# Fitting a minibinder to a leucine-lined helix

An aspartate sits among the leucines of a long helix, a negative charge on an otherwise oily stretch of surface. That helix belongs to the target, a DUF4913 domain-containing protein from Actinomycetes, and the binder is a 64-residue miniprotein of three helices. All structures and outcomes here are computed predictions, and no binding has been measured.

Target sequence: MTEDEDITPASFRQSDTDRTRRDLQAQVNTLTDVVSSLSTRLNALDNRLEVLENTEDNDPVEDQPAPWVLYTPPAAAEDRHHRDDEQSPLWTVENFVAWHNVTYVGLPGGSSRPIPPCWRHHPGLALEIATLAYTWRRANIGATANVRDAQYWHHQWRPGFAARLTDWVHSHCLDGRHRDSGAPARTDRFSTDTDTIPTGDNEAQQHNV

Starting binder: SRTIREILASLGRPGKLRYLQRMLASARSRKIRARDGGDPQDIVDEYQELHDGFQRAIDVHLAL

The aspartate is target D46, met in the starting model by binder R30 and Y47. Binder helix 3 follows a hydrophobic stripe that includes target L31, L38, L42, L45 and L49, while helices 1 and 2 cover target V35 and S39.

Residues belong to the binder unless marked as the target's. Each variant is built on and compared with the working design, the best so far, which at first is the starting binder.

## The leucine stripe and its borders

What happens with L to Y at position 11 and E to H at position 49?

Result: Predicted binding is reduced, and the working design stays. Loop residue L11 has no lasting target contact, whereas E49 forms a salt bridge with target R41. The variant cannot be placed reliably, so its contacts are unknown. A mostly neutral histidine would give up the charge pair, but either mutation could be responsible.

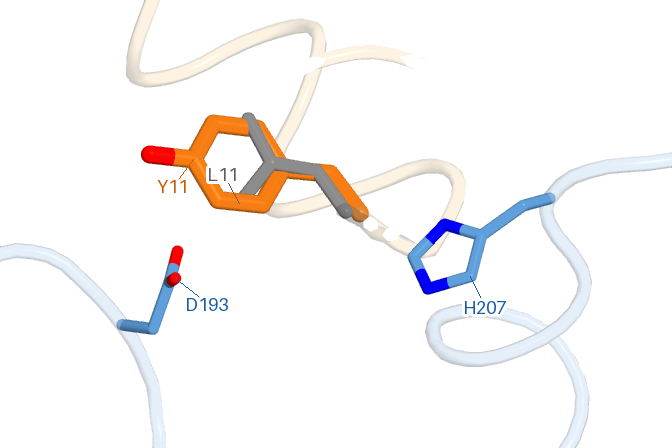
L to Y at position 11 near target D193 and H207, with the old side chain gray, the new one orange and target residues blue. Each close-up shows one of several predicted models, with close polar atoms joined by dashes; the description keeps to bonds found in a majority of the models.

How does the binder fare with Y to V at position 47 and A to W at position 57?

Result: It is predicted to bind far more weakly. Y47 lies against target L42, L45 and L49 and hydrogen-bonds to target D46, while A57 grazes target L31 and V35. No dependable pose emerges. Valine probably cannot span the tyrosine's patch, and tryptophan may add crowding.

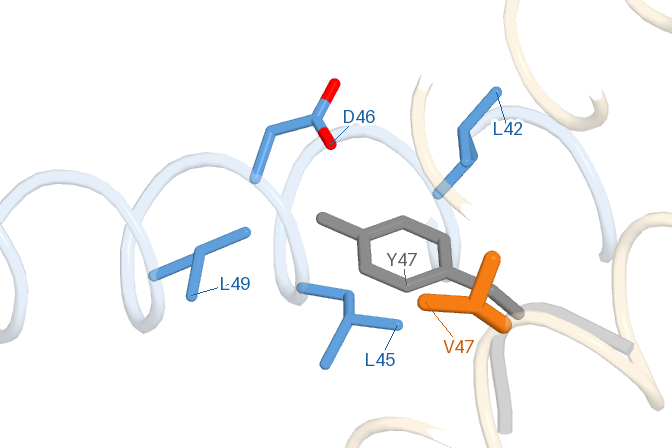
Y to V at position 47, with target L42, L45, D46 and L49.

What follows from R to Q at position 13 and L to S at position 50?

Result: The pair is computed to be highly unfavorable. R13 makes no steady contact, but L50 nestles against target L38, R41 and L42. The variant's placement is uncertain, and the likelier cause is a small polar serine leaving that hydrophobic patch uncovered.

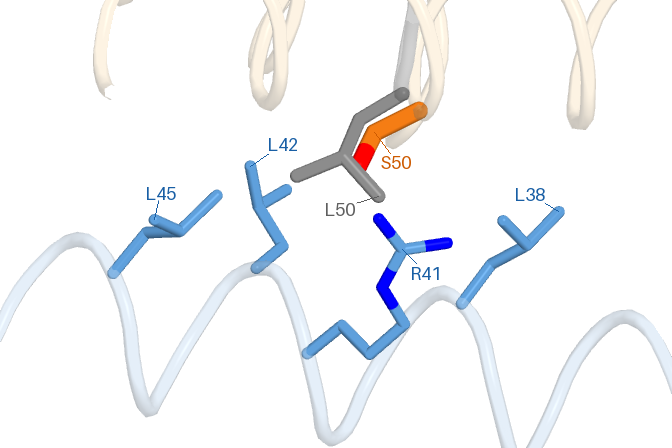
L to S at position 50, with target L38, R41, L42 and L45.

What is the effect of R to M at both positions 18 and 33?

Result: Predicted binding is essentially unchanged, and neither mutation is kept. R18 has no regular partner and R33 only brushes target E53. In a shifted pose, M18 meets target G109 and M33 meets target A98, W99 and V102. R22 also hydrogen-bonds to the backbone of target G106, and F54 reaches target S39. Extra contacts alone do not ensure a better design.

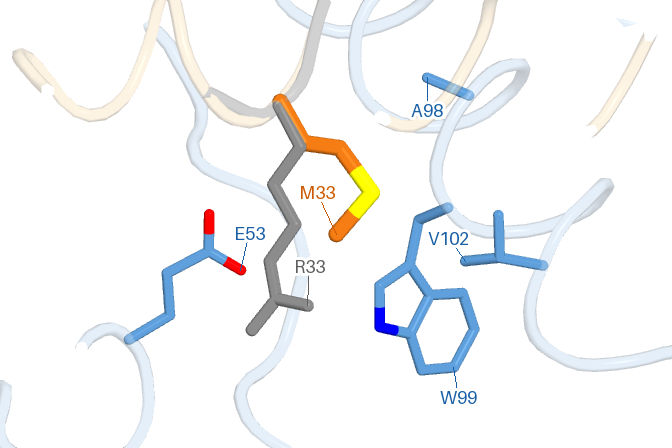
R to M at position 33, with target E53, A98, W99 and V102.

What about G to E at position 15 with F to L at position 54?

Result: This variant is expected to be a much weaker binder. G15 has no stable contact, while F54 rests on target L38. The model finds no convincing arrangement afterward. Leucine may fill the ring's space poorly, or replacing glycine may strain helix 2.

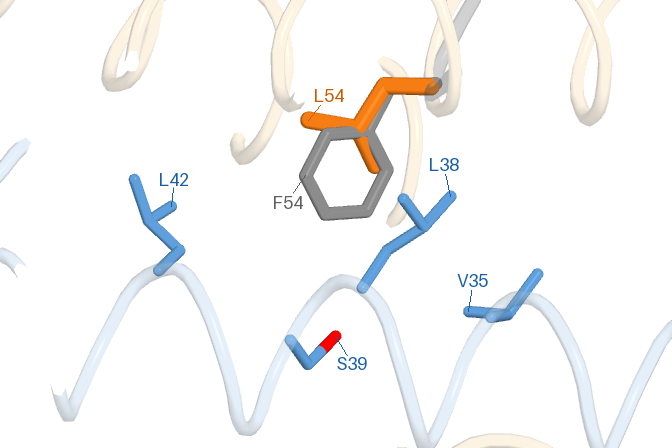
F to L at position 54, with target V35, L38, S39 and L42.

How do R to V at position 33 and E to Y at position 49 compare with the working design?

Result: Together they are predicted to weaken binding, and the pose is unresolved. R33 has only a glancing contact with target E53 to lose, whereas tyrosine cannot reproduce the salt bridge from E49 to target R41. Both variants lacking E49 fall behind, which suggests that its charge helps, though neither isolates it.

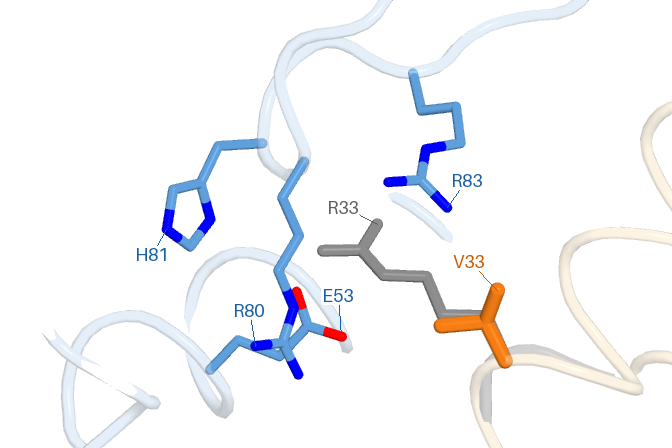
R to V at position 33, with target E53, R80, H81 and R83.

What does L to W at position 50 do on its own?

Result: Predicted binding is sharply reduced. Leucine fits against target L38, R41 and L42, but with tryptophan the binder has no clear seat. Since the new side chain is also hydrophobic, size and shape probably matter here as well as oiliness.

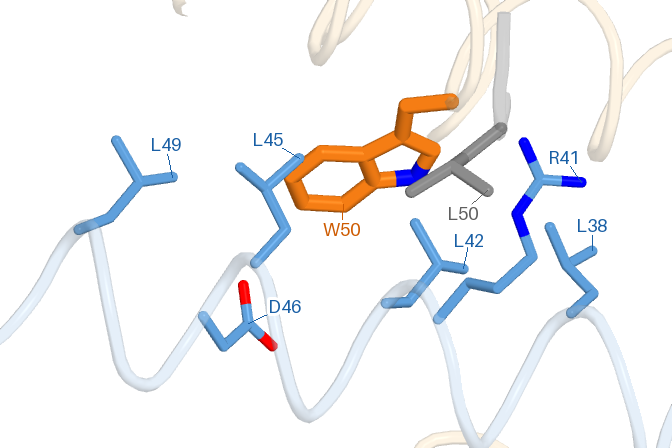
L to W at position 50, with target residues including L38, R41, L42 and L45.

And A to M at position 57 alone?

Result: Predicted binding is about the same, so alanine stays. Where A57 skims target L31 and V35, methionine packs against both and against target V34. The pose adjusts, bringing L8 to target S36 and I43 to target L49. There seems to be room for a flexible side chain, with no evident reward for filling it.

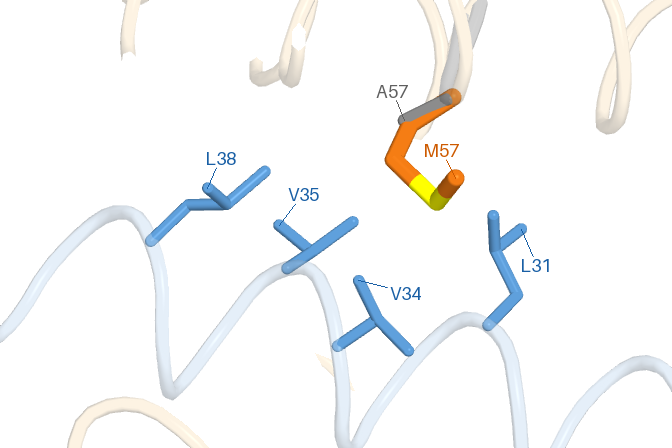
A to M at position 57, with target L31, V34, V35 and L38.

## Helix 2 and the neighboring packing

What comes of R to A at position 22 and G to S at position 37?

Result: Predicted binding is improved, and both mutations enter the working design. Neither original residue has a steady target contact. In the new pose, A22 lightly touches target A98, N101 and V102, and S37 hydrogen-bonds to target H81. Elsewhere, R18 pairs with target D175, L8 meets target S36 and M23 meets target S39. Removing a long arginine may let helix 2 settle, but the serine could also contribute.

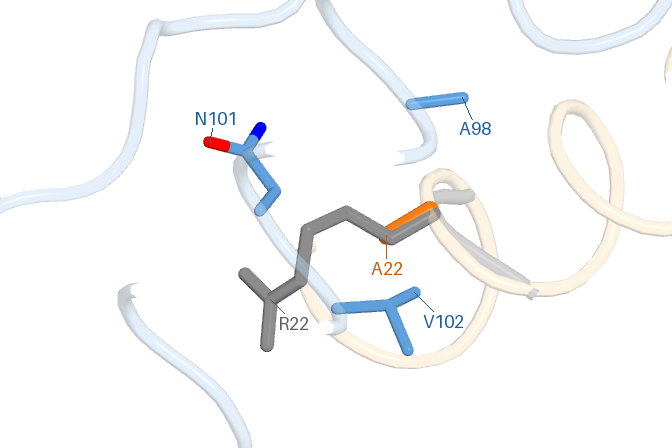
R to A at position 22, with target A98, N101 and V102.

How does this design respond to Y to F at position 47 and A to D at position 57?

Result: The mutations are predicted to weaken binding greatly, leaving no trustworthy pose. Phenylalanine retains a ring for target L42, L45 and L49 but lacks the hydroxyl that bonds to target D46. Aspartate puts a charge where alanine borders target L31 and V35. Either change could be costly.

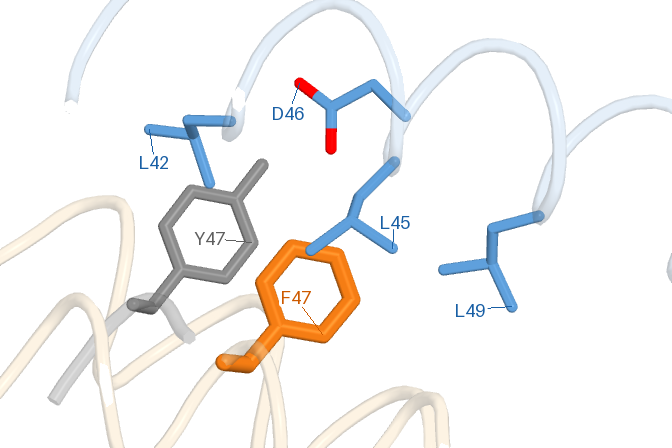
Y to F at position 47, with target L42, L45, D46 and L49.

What happens with L to A at position 8 and Y to P at position 19?

Result: The variant is predicted to bind much more weakly. L8 covers target T32, V35 and S36, and Y19 lies on target V35 while hydrogen-bonding to target S39. The new contacts cannot be assigned. Alanine offers less packing surface, and proline both removes the hydroxyl-bearing ring and may distort helix 2.

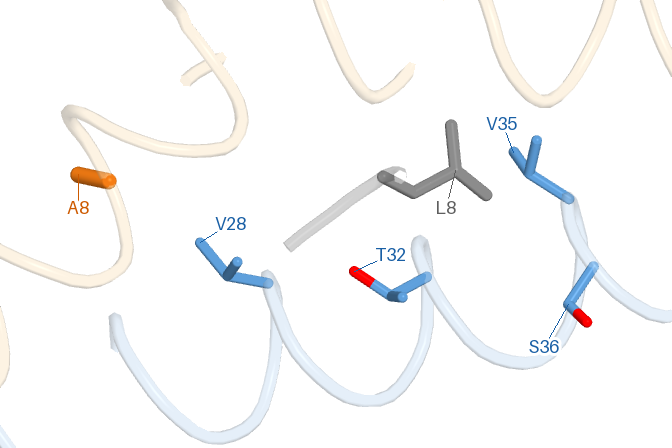
L to A at position 8, with target V28, T32, V35 and S36.

What does S to R at position 26 change?

Result: The variant is predicted to bind more tightly and becomes the working design. Serine scarcely reaches target L42, A98 and V102. Arginine lies along target L42, hydrogen-bonds to target N43 and forms a salt bridge with target D46. As the pose shifts, M23 gains target L42 and R18 loses its bridge to target D175. Arginine plausibly suits this mixed surface, with a hydrocarbon stem for the leucine and a charged tip for the polar groups.

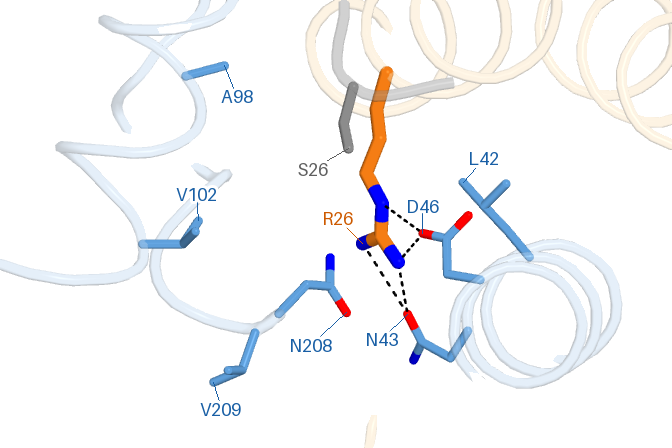
S to R at position 26, with target residues including L42, N43 and D46.

## From target R41 to the acidic edge

What is the outcome of I to V at position 32 and L to D at position 50?

Result: The combination is computed to be strongly unfavorable. Position 32 has no steady target contact in either form. D50 gains a salt bridge with target R41 but gives up leucine's packing on target L38, R41 and L42. Although A27 now meets target L42, the bridges from D42 to target R48 and E46 to target R41 disappear. A new charge pair apparently cannot replace the hydrophobic fit.

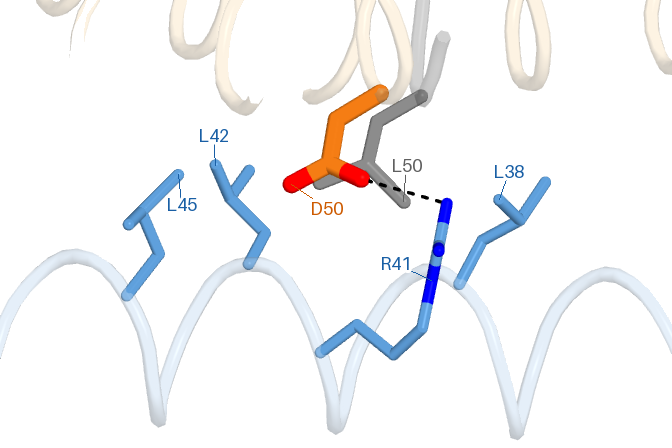
L to D at position 50, with target L38, R41, L42 and L45.

How does S to D at position 37 fare?

Result: Predicted binding is effectively unchanged, and serine is retained. In the current pose S37 just grazes target E53, and aspartate places a like charge nearby. The contacts do not explain why this carries no clear penalty.

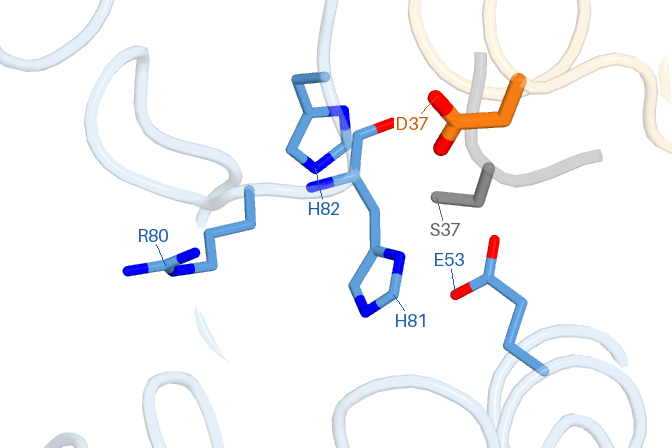
S to D at position 37, with target E53, R80, H81 and H82.

What about L to Y at position 8 with D to K at position 39?

Result: This variant is expected to be a stronger binder, and both mutations are carried forward. Y8 covers target T32 and V35 as leucine does, while I4 loses touch with target S36. D39 rests on target L49 with its negative charge near target E53, whereas K39 extends across target L49, L52 and E53. Relief of repulsion and broader packing are plausible explanations, though the lysine is not tested alone.

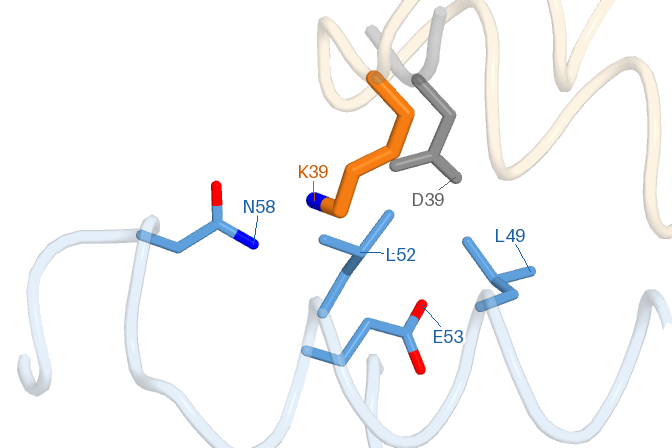
D to K at position 39, with target L49, L52, E53 and N58.

What follows from S to N at position 29 and I to V at position 43?

Result: Predicted binding holds level, so the working design stands. Neither residue at position 29 engages the target. I43 leans on target L45, while V43 meets target R48 instead and P40 picks up target L52. These small packing changes may offset one another.

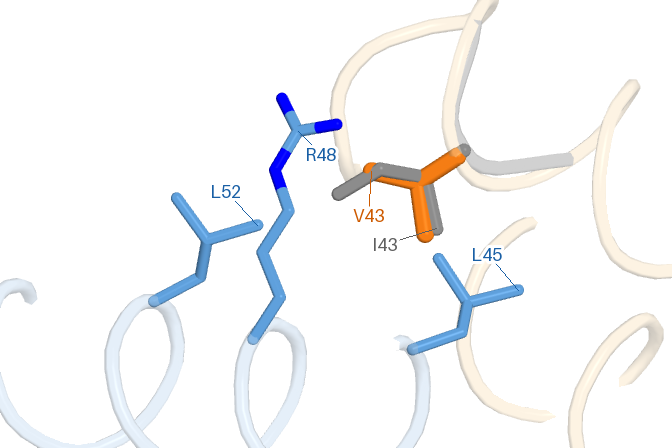
I to V at position 43, with target L45, R48 and L52.

What is the effect of A to M at position 27 and L to A at position 50?

Result: Predicted binding is greatly reduced. M27 turns a faint contact with target L42 into real packing, but A50 hardly reaches target L38 and loses target R41 and L42. The binder shifts, separating L20 from target V35 and R26 from target L42 and N43. Bulk added on helix 2 seems unable to make up for the gap on helix 3.

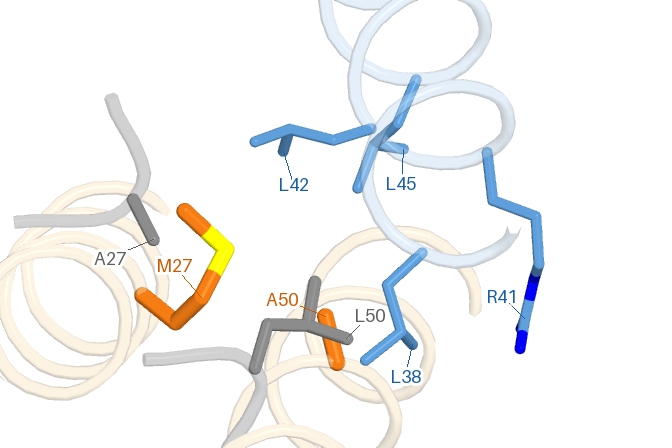
L to A at position 50 and A to M at position 27, with target L38, R41, L42 and L45.

How do S to Y at position 29 and E to D at position 46 affect the design?

Result: Predicted binding is much the same, and neither mutation is adopted. Position 29 still lacks a steady partner. The shorter acid at binder position 46 keeps its contact with target L45 but loses the salt bridges to target R41 and R48, and I43 leaves target L45 as the pose moves. Those bridges appear dispensable in this setting.

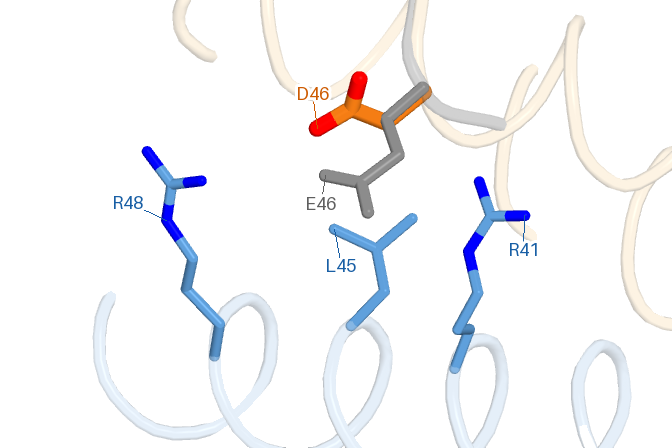
E to D at binder position 46, with target R41, L45 and R48.

## The whole interface

The best design overall carries L to Y at position 8, R to A at position 22, S to R at position 26, G to S at position 37 and D to K at position 39. Its interface is modelled with confidence, and it is predicted to bind far more tightly than the starting binder.

Final binder: SRTIREIYASLGRPGKLRYLQAMLARARSRKIRARDSGKPQDIVDEYQELHDGFQRAIDVHLAL

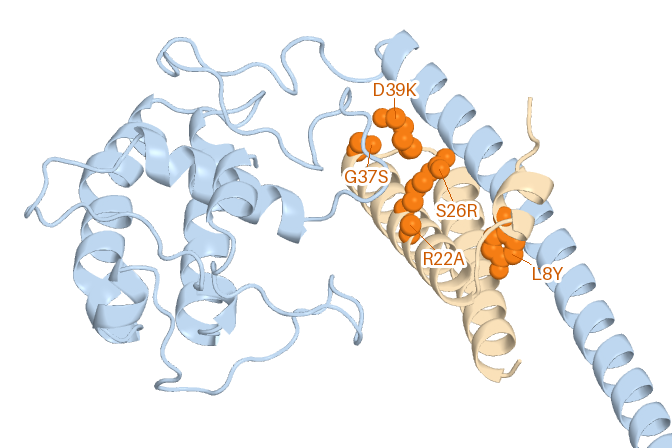
The final complex, with the target pale blue, the binder pale orange and side chains that differ from the start as orange spheres.

The predictions favor a close hydrophobic fit along the target's leucine stripe. Leucine at position 50 is the clearest case, since every variant with a smaller, larger or charged replacement falls far behind. They also favor keeping the aromatic Y19, Y47 and F54, and a sizable side chain at position 8, although that evidence comes from paired mutations.

Around this core, the predictions favor long side chains that combine packing with a suitable charge. Arginine at position 26, facing target L42, N43 and D46, is the only gain traced to a single mutation. Lysine at position 39 near target E53, glutamate at position 49 near target R41, and the pairing of A22 with S37 have less direct support.

The changes to avoid, on these predictions, are trading core packing for a salt bridge and shrinking or overfilling position 50. Proline at position 19 and aspartate or tryptophan at position 57 are also suspect. Positions 29, 43 and 46 accept the alternatives tried, with no computed benefit.